The target is a pyridoxamine 5'-phosphate oxidase family protein from Streptomyces.

Target sequence: MVQNDAFRALDRQECLRLLAKVPVGRVVYTRQALPAVLPVNFVLDTDASVLLCTSAASELARAIDGVVVAFEGDELDPVTRSGWSVVVTGRAAVVTDSAEHERLSRSGPTSWMPMRDEVFVRITSEMVTGRELTGTRTTM

Starting nanobody (VHH), numbered sequentially along the chain: EVKLVESGGGLVQPGGSLRLSCAASGSVSGIISTGWYRQTPGKQRDLVADITRTGLAFYGDSVKGRFTISRDNTKNTVYLQMNSLKPEDTAVYYCYGLKHYSPPYWGQGTQVTVSS

Computed backbone of the complex, before any changes:
């Protein structure tokens, strides 16, 4: 029997419910044959896909359209040494349907930076994995 | 400050249905999810269901397939349709709301009793 007392593996619903509670995650992708990581704000759509808002001129949207990427979210408390991390792996696609674009403009992720030409990118939640780190519960 | 008002609880026979409502007022912008926990005496509150502002819903295992959560953004109200009720569903049902980086807001609770 293999014991792994430092963390607990999370199922899909646990992962997604936790991920939905944070406003920022990180897209992990390849740029010019090198790994790239970019913090972005996001929401989960009704199908649990990850929705990003960025500008039409953005290098990110061009780099990930049609490509499998990873998206990571976490919340860690250094005082209790506890928290969770979740990774979504799936294909990213720029939203091109005008009805979907209008819906997302009303209810989707809000950019923290001013943008004139918003584009939305959807990462399908094809694989969702996560771990919860339970902190030390020693009573002092 | 967010105020949450539950309604729709009561007494129902096994196999019956109830619909709970939770209306949010006050500083409701920034609520990221709304839902229900339930509590029987002597036990911790258990997740019943919650729903994000985009409509992604989550359910506790014991209610999945029987309960449906939905939202009406124009009324800042979330609904819990409870079908095929069982005596085990008897509890106080608390509406709650979440914002980023803050403790949950809680309603005062509504009693649901499933008894013949």
């Amino acid at each position: 029997m293999v014991q792994n007392d430092a963390f607990r593996a999370l199922d899909r619903q646990e992962c997604l419910r936790l991920l939905a509670k944070v406003p920022v995650g990180r897209v992990v992708y390849t740029r010019q044959a090198l790994p790239a990581v970019l913090p972005v704000n996001f929401v989960l759509d009704t199908d649990a896909s990850v929705l990003l808002c960025t500008s039409a001129a953005s290098e990110l949207a061009r780099a990930i359209d049609g490509v499998v990427v990873a998206f990571e979210g976490d919340e860690l408390d250094p005082v209790t040494r506890s928290g969770w991390s979740v990774v979504v792996t799936g294909r990213a696609a720029v939203v091109t349907d005008s009805a979907e674009h209008e819906r997302l403009s009303r209810s989707g992720p809000t950019s923290w930076m001013p943008m004139r030409d918003e584009v939305f990118v959807r990462i399908t939640s094809e694989m969702v994995t996560g771990r919860e780190l339970t902190g030390t519960r020693t009573t002092m | 400050e967010v105020k949450l008002v539950e309604s729709g609880g009561g007494l129902v026979q096994p196999g019956g249905s109830l619909r709970l409502s939770c209306a949010a007022s006050g500083s409701v912008s920034g609520i990221i999810s709304t839902g229900w926990y339930r509590q029987t005496p002597g036990k911790q509150r258990d997740l019943v269901a919650d729903i994000t502002r985009t409509g992604l819903a989550f359910y506790g295992d014991s209610v999945k397939g029987r309960f449906t959560i939905s939202r009406d953004n124009t009324k800042n109200t979330v609904y819990l349709q409870m079908n095929s009720l069982k005596p085990e569903d008897t509890a106080v049902y608390y509406c709650y709301g979440l914002k980023h980086y803050s403790p949950p807001y809680w309603g005062q609770g509504t009693q649901v009793t499933v008894s013949s």

All structures and binding outcomes here are predicted from computed complexes, not measured.

The first variant carries R53S in CDR2 of the binder, where the arginine only grazes target V43, S107 and G108. Against the starting design, its predicted classification is affinity-enhancing. S53 makes no lasting contact with the target, so no new interaction explains the gain; it may help to shed a long, charged side chain that contributes little. This variant becomes the incumbent, the best design so far, on which the next is built.

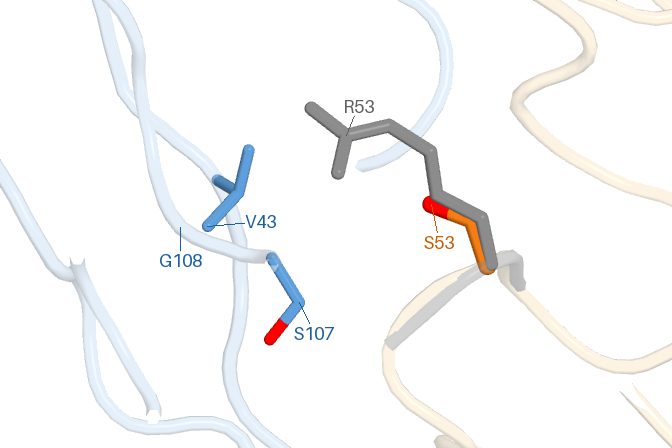
R53S near target V43, S107 and G108, with the old side chain gray, the new one orange and target residues blue. Here and below, any dashes link polar atoms that lie close in one sampled model; the text counts only contacts that most of the models share.

H100Y replaces a CDR3 histidine that hydrogen-bonds to the backbone of target K21 and rests against target loop residues V22 and P23. Of the incumbent and this variant, the better predicted binder is the variant. Y100 gives up the hydrogen bond but lies across K21, V22 and P23, suggesting that covering this largely nonpolar patch with a bigger ring is worth more than the bond. H100Y is carried forward with R53S.

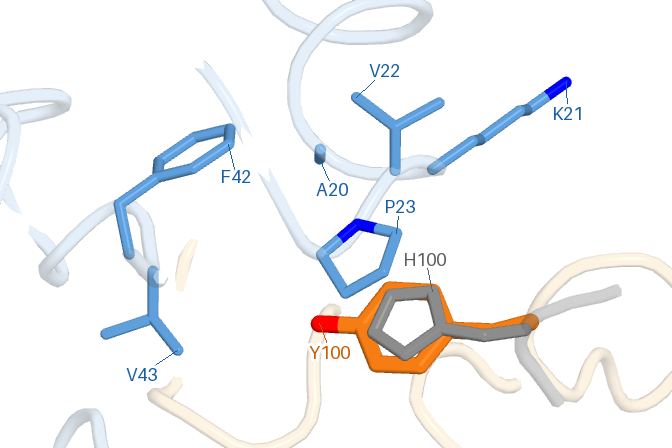
H100Y beside target K21, V22 and P23.

F58S replaces a CDR2 phenylalanine that sits against Q13, L16 and R17 on a target helix. The variant is predicted to bind far less tightly than the incumbent. Its position on the target is uncertain, so no contacts can be assigned to S58. A small, polar serine probably cannot cover the helix face as the ring does, and F58 stays.

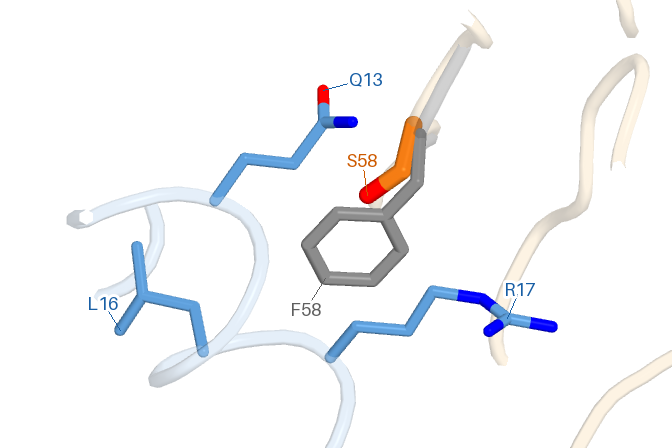
F58S superimposed on the incumbent's pose, with target Q13, L16 and R17.

Y101F removes the hydroxyl from a CDR3 tyrosine that leans on target P23. After this replacement, the binder is expected to show roughly the incumbent's affinity. F101 meets P23 as well, which suggests that the ring supplies the contact and the hydroxyl adds little. The incumbent keeps Y101.

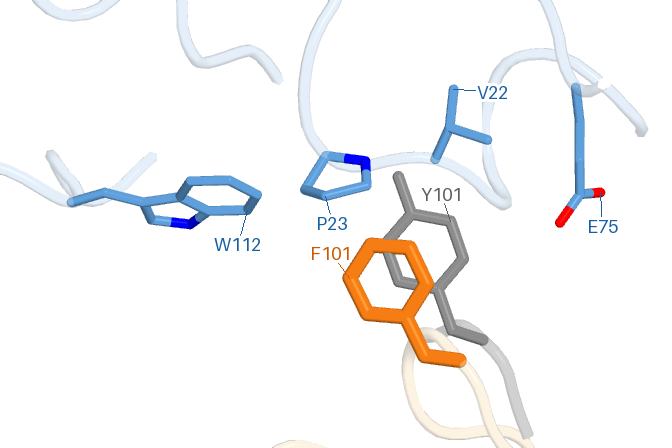
Y101F with target V22, P23, E75 and W112.

Y100D puts aspartate in place of the CDR3 tyrosine that covers target K21, V22 and P23. Relative to the incumbent, the prediction classes it as strongly affinity-reducing. D100 retains only a glancing contact with P23. A short, charged side chain is likely a poor match for this nonpolar patch, and the nearby target lysine does not appear to compensate. Y100 is retained.

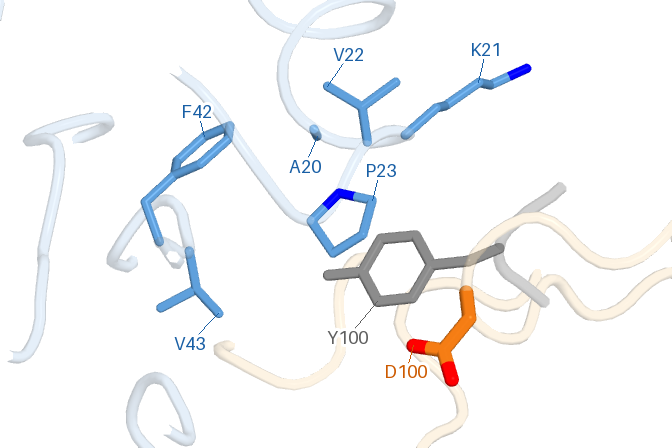
Y100D beside target K21, V22 and P23.

V28T alters a CDR1 valine that has no persistent contact with the target. Between the incumbent and the variant, neither is clearly the better predicted binder. T28 also stays out of the interface, which probably explains why a similarly sized but more polar side chain matters so little. The replacement is not adopted.

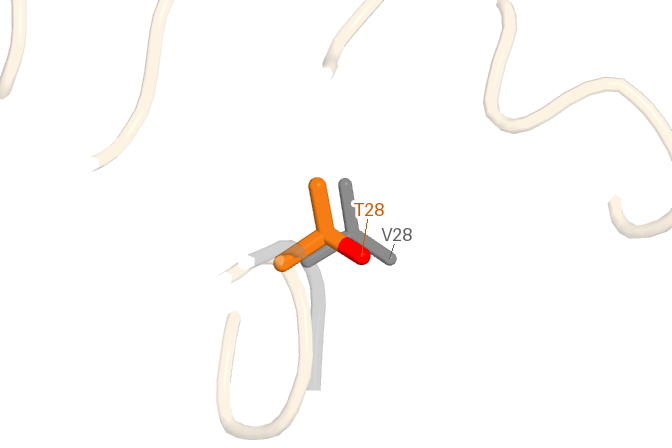
V28T, with no target residue near enough to be drawn.

L98G removes a CDR3 side chain that rests on target K21. In the model, the variant binds less tightly than the incumbent. G98 has no stable target contact, and binder D50 also stops packing against target R17. The leucine probably contributes by covering the aliphatic stem of K21, and glycine may additionally loosen the surrounding structure. L98 stays.

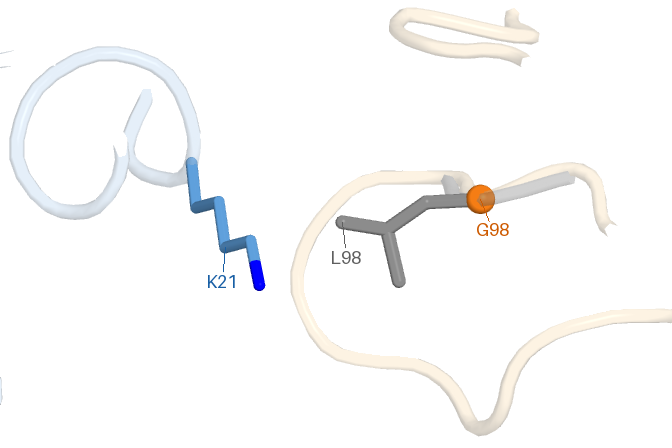
L98G next to target K21.

Y100A trims the CDR3 tyrosine lying over target K21, V22 and P23 to a methyl group. After this replacement, the binder is predicted to lose affinity relative to the incumbent. A100 still meets P23 but no longer reaches K21 or V22. The loss is smaller than with aspartate, consistent with a site that rewards broad coverage and further penalizes negative charge. The incumbent is unchanged.

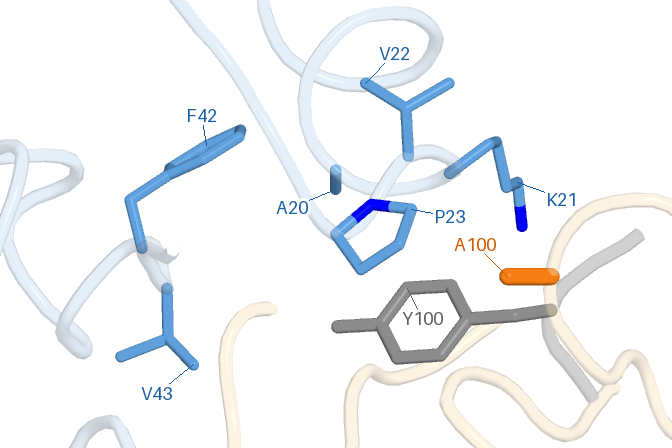
Y100A beside target K21, V22 and P23.

L56K replaces a CDR2 leucine nestled against target L44, T46 and A48. Its computed classification against the incumbent is strongly affinity-reducing. The variant cannot be placed reliably on the target, leaving the contacts of K56 unknown. Burying a charge where leucine makes nonpolar contacts is a plausible cost, even with target D45 and D47 nearby. L56 is kept.

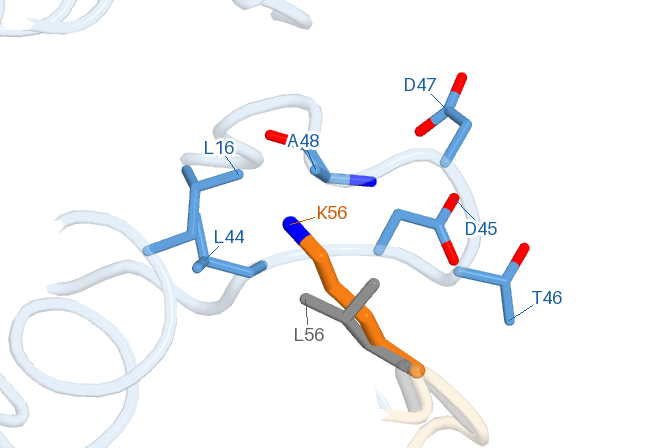
L56K superimposed on the incumbent's pose, with target L16 and L44 through A48.

G55E adds an acidic side chain at a CDR2 glycine that just brushes target T46. Of the incumbent and the variant, neither has a clear predicted advantage. E55 likewise only brushes T46, while neighboring binder T54 trades its packing on target V43 for packing on D45 and a hydrogen bond from its own backbone to T46. These shifts may offset one another. G55E is not carried forward.

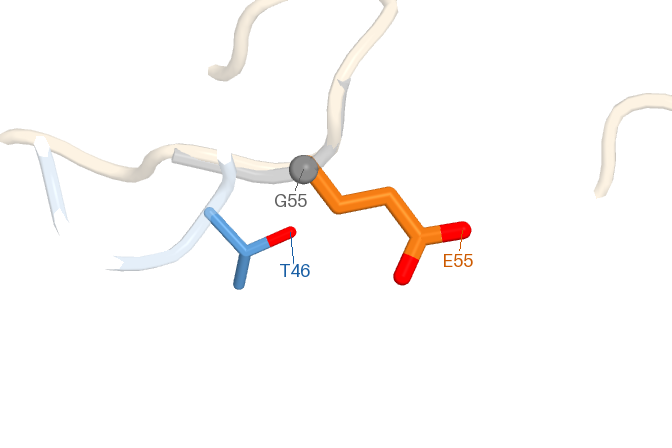
G55E next to target T46.

S33M lengthens a CDR1 residue that makes no consistent contact with the target. The variant is predicted to bind more tightly than the incumbent. M33 reaches the target helix, lightly touching R17, A20 and K21. The flexible, nonpolar side chain may fill spare room there, although such faint contacts explain the gain only in part. S33M joins R53S and H100Y in the incumbent.

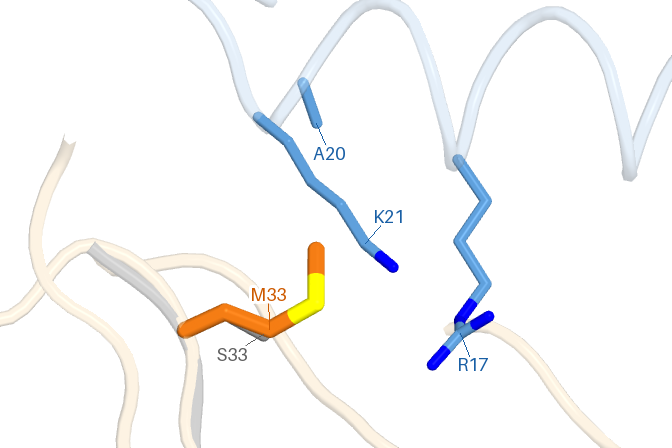
S33M with target R17, A20 and K21.

D50S replaces the CDR2 aspartate that lies against target R17 and forms a salt bridge with it. After this replacement, the binder shows a large predicted loss of affinity relative to the incumbent. No dependable binding arrangement emerges from which to read the contacts of S50. Neutral serine cannot form the salt bridge, so the likely cause is that R17, surrounded by binder residues, lacks a countercharge. D50 remains.

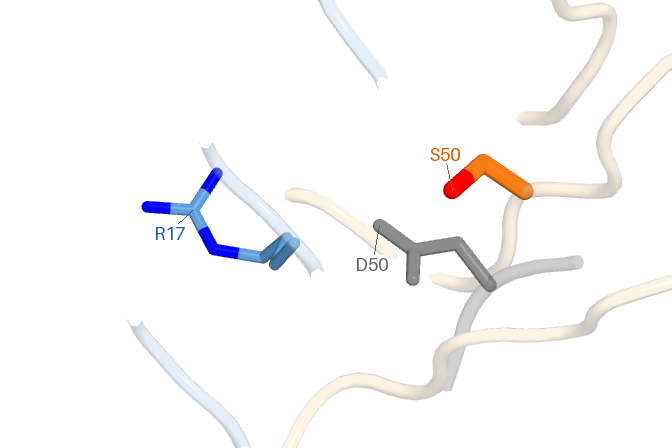
D50S next to target R17.

L56I substitutes an isomer for the CDR2 leucine that contacts target L44, T46 and A48. Compared with the incumbent, it is classed by prediction as affinity-reducing. I56 keeps those partners and adds D45; elsewhere, binder M33 settles against target K21 and binder T54 loses its packing on target V43. The contacts alone do not explain the loss, but branching closer to the backbone may fit this site less well. The incumbent keeps leucine.

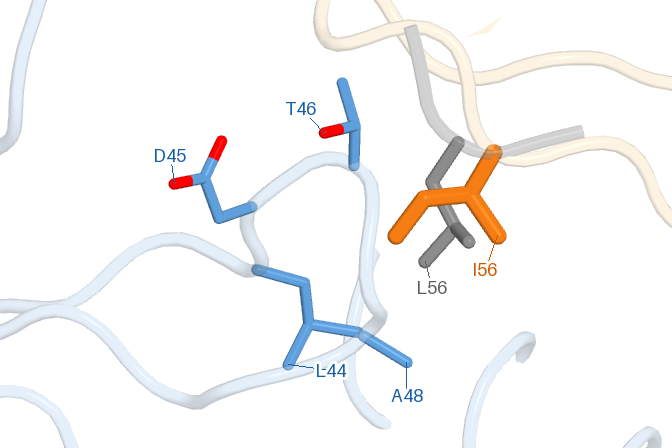
L56I with target L44, D45, T46 and A48.

F58M exchanges the CDR2 ring that covers target Q13, L16 and R17 for a flexible nonpolar chain. Of the two designs, the incumbent is by far the better predicted binder. The variant's binding geometry is too uncertain to assign contacts. Because methionine and serine both fare so poorly, the site probably needs the flat, rigid shape of the ring as well as its hydrophobicity. F58 is retained.

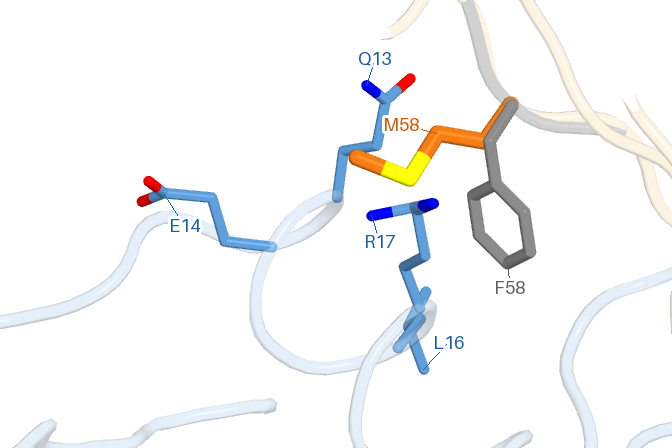
F58M superimposed on the incumbent's pose, with target Q13, E14, L16 and R17.

T54Y replaces a CDR2 threonine that touches V43 and hydrogen-bonds to the backbone of L44, both in a target strand. The variant is modeled to bind about as tightly as the incumbent. Y54 still contacts V43, extends to target G108 and bonds to the backbone of target S107 instead of L44. The new interactions appear to compensate for the lost one without improving on it. T54 stays.

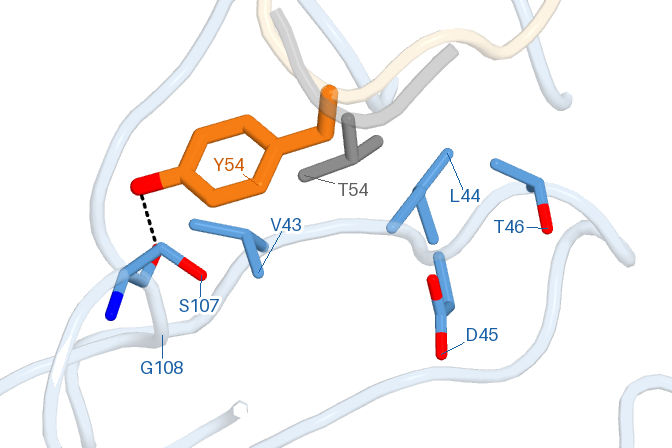
T54Y with target V43, L44, S107 and G108.

V28T is tried again, now in an incumbent containing M33, where the CDR1 valine still has no regular target contact. After the replacement, predicted affinity is about level with the incumbent's. T28 again forms no lasting contact, consistent with a position outside the binding surface, and V28 is kept.

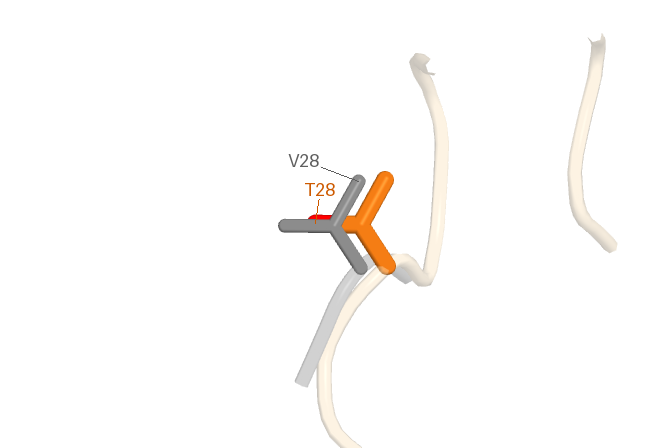
V28T, with no target residue within drawing range.

The best design overall carries S33M/R53S/H100Y. It is predicted to bind far better than the starting nanobody, and its interface is modeled with confidence.

Final sequence: EVKLVESGGGLVQPGGSLRLSCAASGSVSGIIMTGWYRQTPGKQRDLVADITSTGLAFYGDSVKGRFTISRDNTKNTVYLQMNSLKPEDTAVYYCYGLKYYSPPYWGQGTQVTVSS

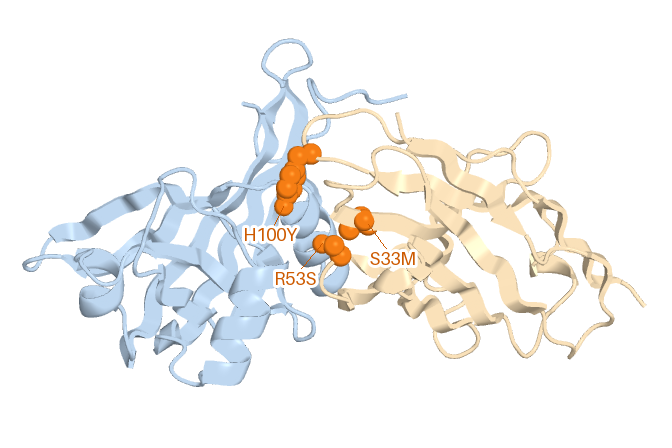
The final complex, with the target pale blue, the binder pale orange and the side chains changed by S33M/R53S/H100Y as orange spheres.

The predictions favor a binder that engages the target helix from Q13 to K21, the adjoining V22–P23 loop and the V43–A48 segment. Target R17 is central: it calls for a negative charge at binder position 50, accompanied in the model by hydrogen bonds from binder Y37 and Y96 and packing from L47 and F58. Binder position 58 favors an aromatic ring against the helix, and position 56 favors leucine over both isoleucine and lysine. In CDR3, the preference is for a nonpolar side chain at 98 against target K21 and a broad aromatic ring at 100 across target K21, V22 and P23.

At the margins of the interface, the predictions favor methionine over serine at binder position 33 and serine over arginine at 53, and they tolerate V28T, T54Y, G55E and Y101F without clear gain. They argue against removing the charge of binder D50, losing the ring of F58, placing a positive charge at 56 or a negative one at 100, and cutting back the side chains at 98 and 100.